A phenylalanine near the start of the target chain sits on one of several strands that, with neighboring loops, form the site explored here. The target is large ribosomal subunit protein bL21 from the Parcubacteria group, possibly just one domain of it, and the binder is a nanobody of 119 residues.

Target sequence: MDFAIIQTYGKQYTVAEGDVIKLSVRMEENSKTMNFDEVLLVHKDGKTVVGKPFISNASVAGEVVDQGRDRKIIIFKYKPKKRYRVTRGHRQDFARVKIGKITA

Starting nanobody: QVQLQESGGGLVQSGGSLRLSCAASRNISSFVLMGWYRQAPGNQRELVASILSDGSTVYVDSVKGRFTISRDIAENTVYLQMNSLNPEDTAVYYCKGIERRRGEWNEYWGKGTQVTVSS

Predicted structure:
Amino acid sequence: MDFAIIQTYGKQYTVAEGDVIKLSVRMEENSKTMNFDEVLLVHKDGKTVVGKPFISNASVAGEVVDQGRDRKIIIFKYKPKKRYRVTRGHRQDFARVKIGKITA
Amino acid sequence: QVQLQESGGGLVQSGGSLRLSCAASRNISSFVLMGWYRQAPGNQRELVASILSDGSTVYVDSVKGRFTISRDIAENTVYLQMNSLNPEDTAVYYCKGIERRRGEWNEYWGKGTQVTVSS
Repeated sequence: MDFAIIQTYGKQYTVAEGDVIKLSVRMEENSKTMNFDEVLLVHKDGKTVVGKPFISNASVAGEVVDQGRDRKIIIFKYKPKKRYRVTRGHRQDFARVKIGKITA
Repeated sequence: QVQLQESGGGLVQSGGSLRLSCAASRNISSFVLMGWYRQAPGNQRELVASILSDGSTVYVDSVKGRFTISRDIAENTVYLQMNSLNPEDTAVYYCKGIERRRGEWNEYWGKGTQVTVSS
């Protein structure tokens, strides 16, 4: 099967066409597409190419299929010497991207 | 779950050879890709060599002609034969396996084995 290893927003993903990946990113309101050009490895049509660190002229297409903000993440701190507790909510923007054509 | 265990690292003189082994706890023929990565102090972990399910291999340029990746499906083991070693090959070497099950990618790493090449 064809697949690629891409790097985006500091993380690596192994992807095949039709996969959906979740990215911790804020997208512009009208964004419907992404293009991943930091491609570390492509296996396509029985051939495998590896980058140095990225493959020249390789790309992976993406379609934004969902976006929003994750549920609140509560960060708890306890400081015994000061006898107080700190609870903090943190929300993270996300996008789900359907992987399309792998070009190498 | 799959466990990968590296062995064969050690200290070797420049120009020498080592053979690394990566034993898997399960049948490796189901892996889409297995490979070797390395990480020197202060650097990011980098690909060295990969072997795919069809037996085809790829190498980064810095090791071509010196390193050979191979596998023994009956022993569930992947090997890295390292020849003509130089001090720049000093790193922790990690075994990696990638499989696709039920439409999902599963990625497994070994704990690493140290390779030190003295001048």

Nothing here is measured in a lab: every structure and every outcome is computed. Residues are numbered sequentially along each chain, without an antibody numbering scheme. Substitutions are always in the binder, and each variant is made from, and compared with, the working design, meaning the best one so far.

At the outset, binder V32, L33, L52 and W105 gather around that phenylalanine, target F3. Binder R100 and D61 form salt bridges with target D19 and K52, respectively.

Problem: S50 in CDR2 grazes target L41, and E107 in CDR3 grazes target T14. Do S50->Q and E107->W together bring about stronger predicted binding?

Solution: No, predicted binding weakens sharply, and the starting design stays. The variant cannot be placed reliably, so its contacts are unknown. Both side chains grow, which may crowd the interface.

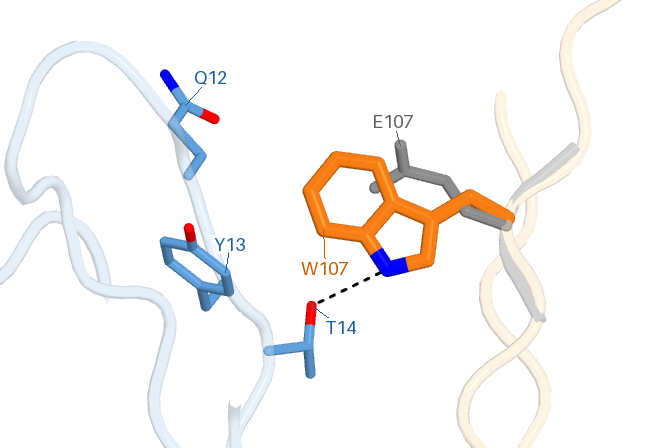
E107->W near target Q12, Y13 and T14, with the old side chain gray, the new one orange and target residues blue. Each close-up shows one of several predicted models, with close polar atoms joined by dashes; the text counts only contacts that most of the models share.

Problem: In CDR3, I98 lightly touches target I5 and T14, while R100 rests against target M1 and pairs with D19. Would a variant with I98->M and R100->E be expected to bind better or worse?

Solution: Worse; predicted binding drops, and no dependable pose emerges. Glutamate would put a negative charge beside target D19, a plausible cause, though the methionine may contribute.

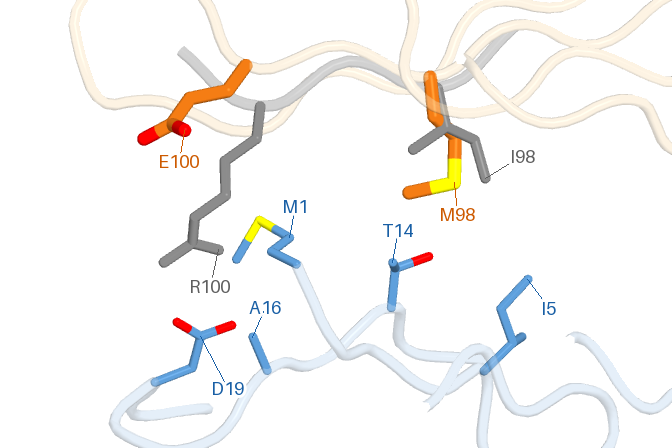
R100->E and I98->M laid onto the earlier pose, with target M1, I5, T14 and D19.

Problem: S50 skims target L41, and V58, also in CDR2, lies against target T48. True or false: S50->F with V58->Q makes a weaker binder in the prediction.

Solution: True, it is predicted to be weaker, and its position on the target is uncertain. Both replacements are larger, so this part of CDR2 may be short of room.

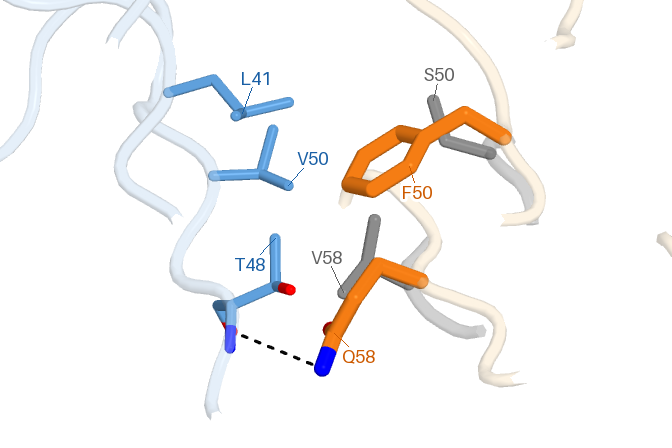
V58->Q and S50->F with target L41, T48 and V50.

Problem: In CDR3, K96 just reaches target I5. W105 covers target F3, T14 and V15, and hydrogen-bonds to D19 and the T14 backbone. What do K96->Y and W105->Q do to predicted affinity?

Solution: They reduce it greatly, leaving no trustworthy pose. Glutamine can hydrogen-bond but lacks tryptophan's broad ring, probably the larger loss of the two.

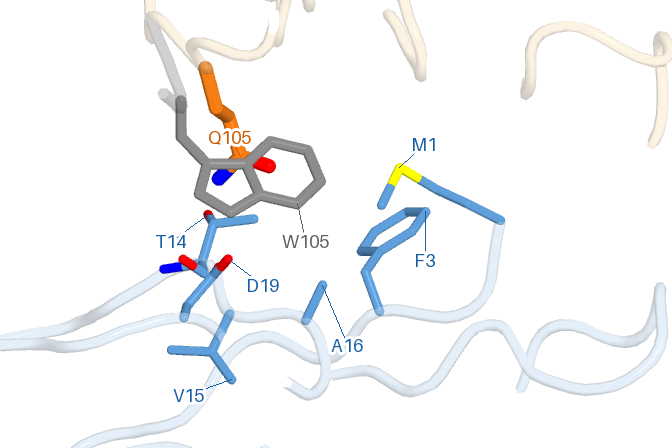
W105->Q laid onto the earlier pose, with target F3, T14, V15 and D19.

Problem: D54 in CDR2 brushes target H43, and R100 has its salt bridge to target D19. Do D54->L and R100->S strengthen modelled binding?

Solution: No, modelled binding falls steeply, and the complex is too uncertain to read. Serine cannot replace arginine's charge or reach, and leucine removes a polar partner for the histidine; either could matter.

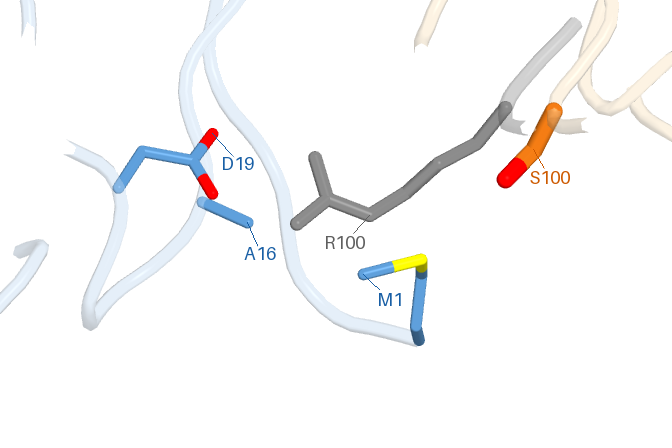
R100->S laid onto the earlier pose, with target M1, A16 and D19.

Problem: In CDR2, L52 nestles against target F3, H43 and T48, while T57 has no lasting contact. Is a variant with L52->I and T57->I predicted to bind better or worse?

Solution: Better; predicted binding improves, and this becomes the working design. I52 keeps the same partners, and I57 still makes no lasting contact. Binder D54 gains a hydrogen bond to target H43, and binder S56 one to the target G46 backbone, while binder L33 loses target L41. Side chains that branch close to the backbone may settle CDR2 into a more suitable shape, but neither substitution can be credited alone.

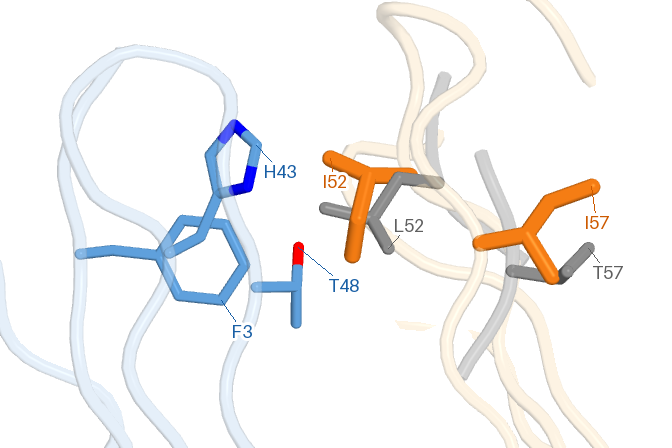
L52->I and T57->I with target F3, H43 and T48.

Problem: L33 in CDR1 now leans on target F3, and I52 on target F3, H43 and T48. True or false: L33->I with I52->V weakens predicted binding.

Solution: False, it is predicted to bind more strongly, and both substitutions carry forward. I33 reaches target L41 as well as F3. V52 keeps F3 and H43 but releases T48, and binder S56 trades its hydrogen bond to target G46 for one to T48. The compact, branched pair may fit around the phenylalanine more neatly.

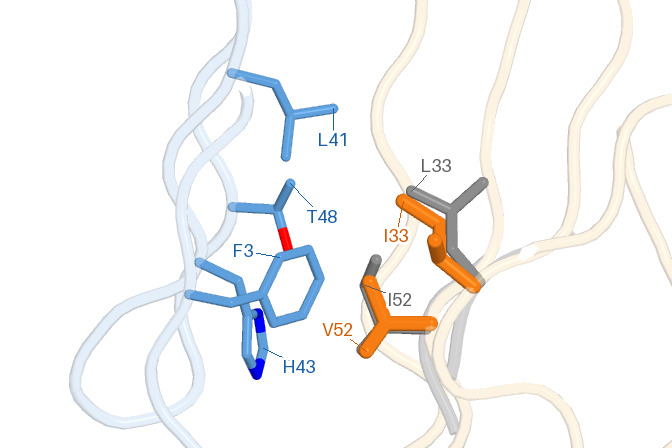
I52->V and L33->I with target F3, L41, H43 and T48.

Problem: D54 now hydrogen-bonds to target H43, and R100 still meets target M1 and D19. What do D54->G and R100->Y do to computed affinity?

Solution: They lower it considerably, and no convincing pose is found. Glycine has no side chain to offer the histidine, and tyrosine has no positive charge for the aspartate, so polar anchors probably go from both loops.

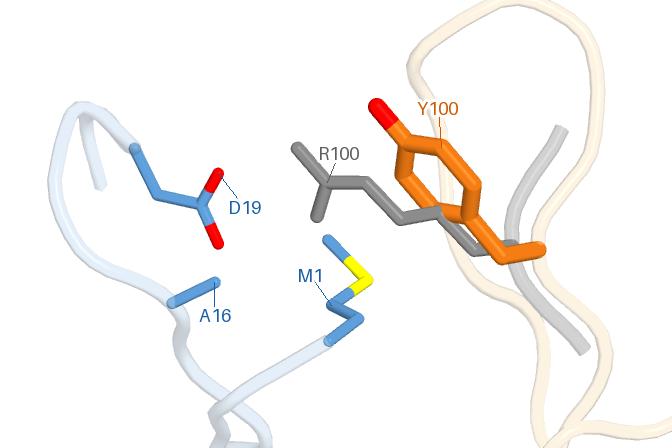
R100->Y laid onto the earlier pose, with target M1, A16 and D19.

Problem: V58 sits against target T48 and V50. W105 spans target M1, F3, T14 and V15 and retains its hydrogen bonds. Do V58->N and W105->T yield stronger predicted binding?

Solution: No, it is predicted to be much weaker, with no reliable placement. Threonine is far too small to cover the same surface, which is the likelier cause, although the asparagine is not tested alone.

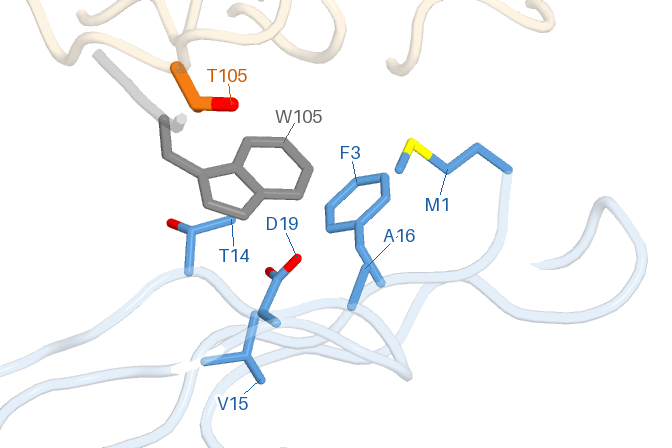
W105->T laid onto the earlier pose, with target M1, F3, T14, V15 and D19.

Problem: V52 touches target F3 and H43, and I98 skims target I5 and T14. Should a variant with V52->Y and I98->S be expected to bind better or worse?

Solution: Much worse in the prediction, and its pose is doubtful. Tyrosine may overfill the space beside F3, while serine removes nonpolar bulk that could support CDR3.

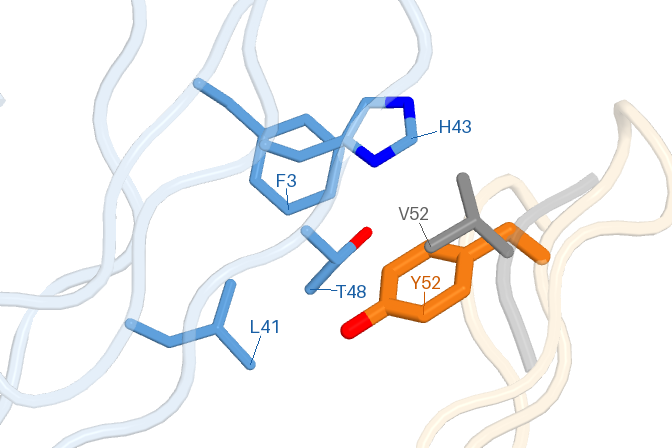
V52->Y with target F3, L41, H43 and T48.

Problem: Neither I57 in CDR2 nor E107 in CDR3 is in steady contact with the target. True or false: I57->T with E107->D makes predicted binding weaker.

Solution: True, and by a wide margin. Neither new residue engages the target, yet the pose shifts: binder V52 loses target F3, and binder W105 loses target M1. Direct contacts do not explain this; an effect on loop shape is one possibility.

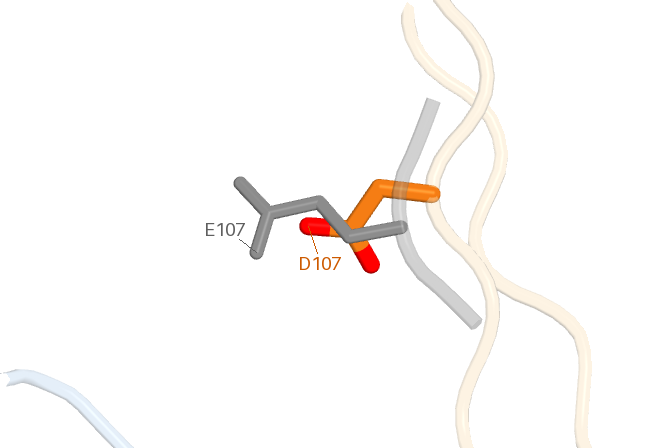
E107->D, with no target residue close enough to be drawn.

Problem: Y59 in CDR2 grazes target V50, and R100 contacts target M1 and D19. What do Y59->N and R100->K do to predicted affinity?

Solution: They reduce it markedly. K100 preserves both the M1 contact and the salt bridge, but N59 loses touch with the target. Binder D61 comes against target K52, while binder V52 leaves target F3. Keeping the charge is not enough in this pair; the tyrosine may brace CDR2, or arginine's shape may matter.

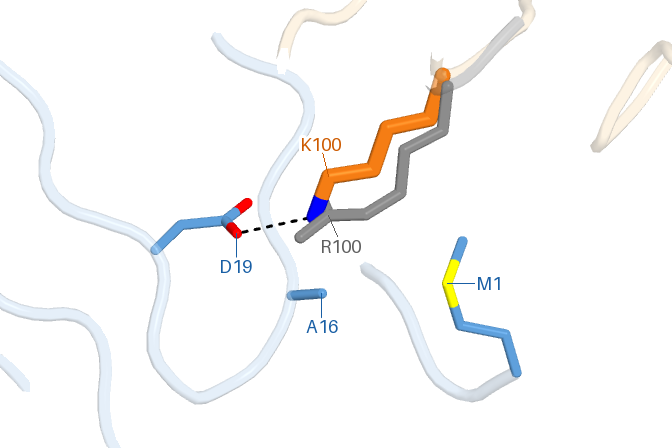
R100->K with target M1, A16 and D19.

Problem: V52 rests on target F3 and H43, and I98 lies at the edge of target I5 and T14. Do V52->G and I98->Y bring about tighter modelled binding?

Solution: No, modelled binding is far weaker, and the binder finds no credible position. Glycine could leave a gap beside F3, and tyrosine could be too bulky at 98.

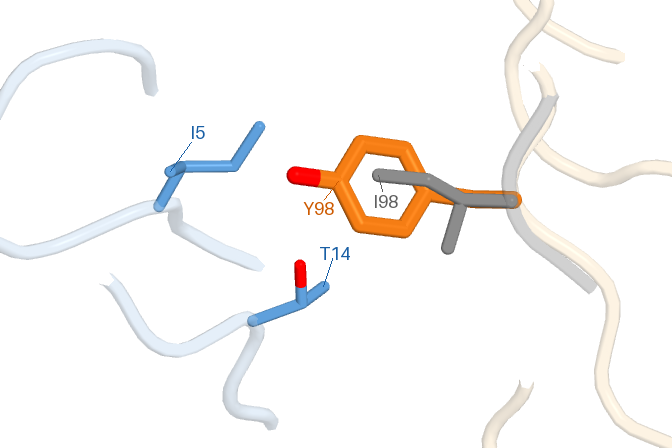
I98->Y laid onto the earlier pose, with target I5 and T14.

Problem: I33 contacts target F3 and L41, and V52 contacts target F3 and H43. Is a variant with I33->L and V52->F predicted to bind better or worse?

Solution: Worse; predicted binding drops a long way. L33 keeps F3 but loses L41. F52 adds target T48 to its partners, while binder S56 loses its hydrogen bond to that threonine. The ring may displace the serine, so touching more of the target need not mean a better fit.

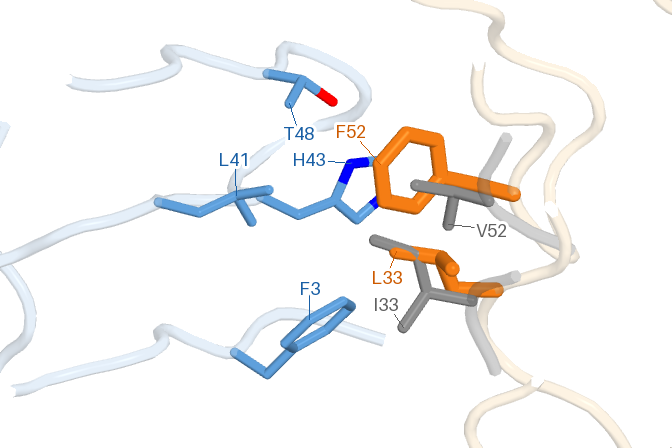
V52->F and I33->L with target F3, L41, H43 and T48.

Problem: S56 in CDR2 hydrogen-bonds to target T48. True or false: S56->F alone gives a weaker predicted binder.

Solution: True, it is predicted to be far weaker. F56 lies against target T48 and V50, and binder D54 gains close contact with target H43 and a hydrogen bond to T48. However, binder I33, L47 and V52 lose target L41, V50 and F3, respectively. The ring seems to pry the central nonpolar contacts apart.

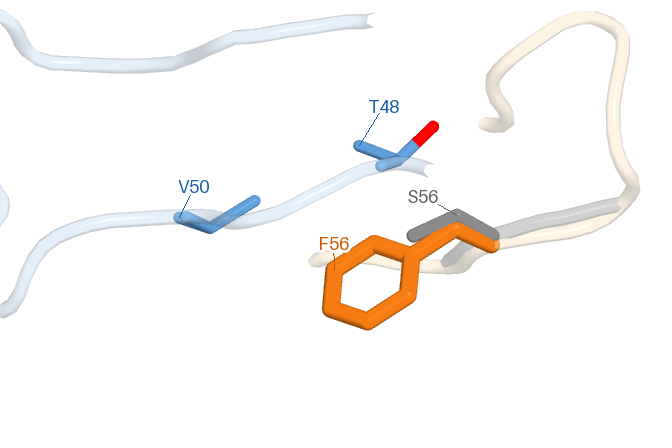
S56->F, with the old binder laid onto the new pose, beside target T48 and V50.

Problem: V58 presses against target T48 and V50. What does V58->G alone do to predicted affinity?

Solution: It raises it, and the variant becomes the working design. G58 only brushes those residues, but binder framework residues L47 and D61 gain contact with target L41 and K52, respectively. Binder S56 regains its hydrogen bond to the target G46 backbone. Removing the side chain probably lets the surrounding surface sit closer.

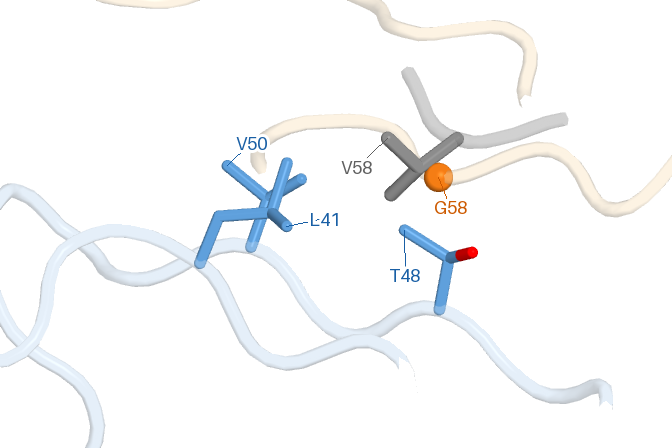
V58->G with target L41, T48 and V50.

Problem: I33 lies against target F3 and L41, and D54 hydrogen-bonds to target H43. Do I33->P and D54->S produce stronger predicted binding?

Solution: No, predicted binding weakens severely, with no dependable pose. Proline may distort the CDR1 backbone, and the shorter serine may miss the histidine.

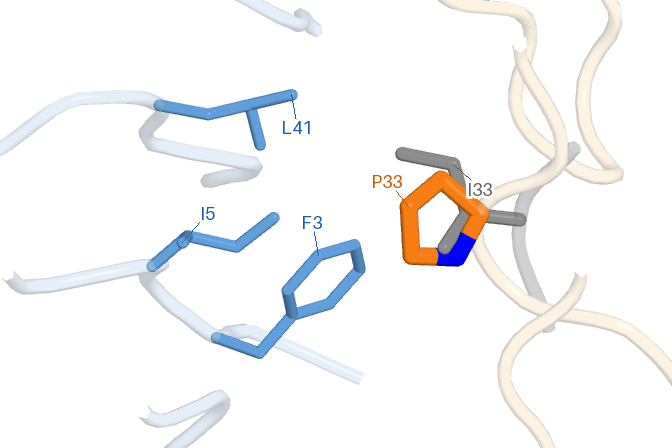
I33->P with target F3, I5 and L41.

The best design overall therefore carries L33->I, L52->V, T57->I and V58->G. It is predicted to bind far better than the starting nanobody, with a confidently modelled interface.

Final sequence: QVQLQESGGGLVQSGGSLRLSCAASRNISSFVIMGWYRQAPGNQRELVASIVSDGSIGYVDSVKGRFTISRDIAENTVYLQMNSLNPEDTAVYYCKGIERRRGEWNEYWGKGTQVTVSS

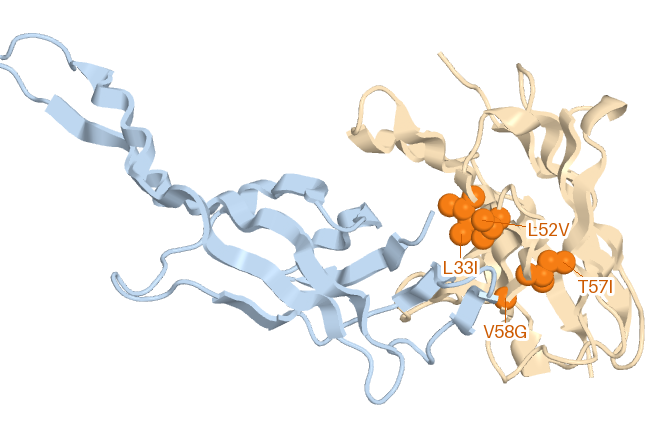
The whole final complex, with the target pale blue, the binder pale orange and side chains that differ from the start as orange spheres.

The predictions favor a binder that surrounds target F3 with compact, branched nonpolar side chains at 32, 33 and 52, with binder I33 and L47 covering target L41 and binder L47 also meeting target V50. In CDR3, they favor tryptophan at 105, lying across target M1, F3 and T14 and hydrogen-bonding to D19 and the T14 backbone, and arginine at 100 to pair with D19. In CDR2, they favor aspartate at 54 for target H43, a small hydrogen-bonding serine at 56 for target G46 and T48, and glycine at 58 to leave room.

The clearest thing to avoid is a bulky ring at binder position 56. On the less direct evidence of paired substitutions, the predictions also disfavor aromatics or glycine at 52, larger residues at 50, proline at 33, and replacing D54, I98, R100 or W105. Even binder I57 and E107, which make no steady contact, are safer left as they are.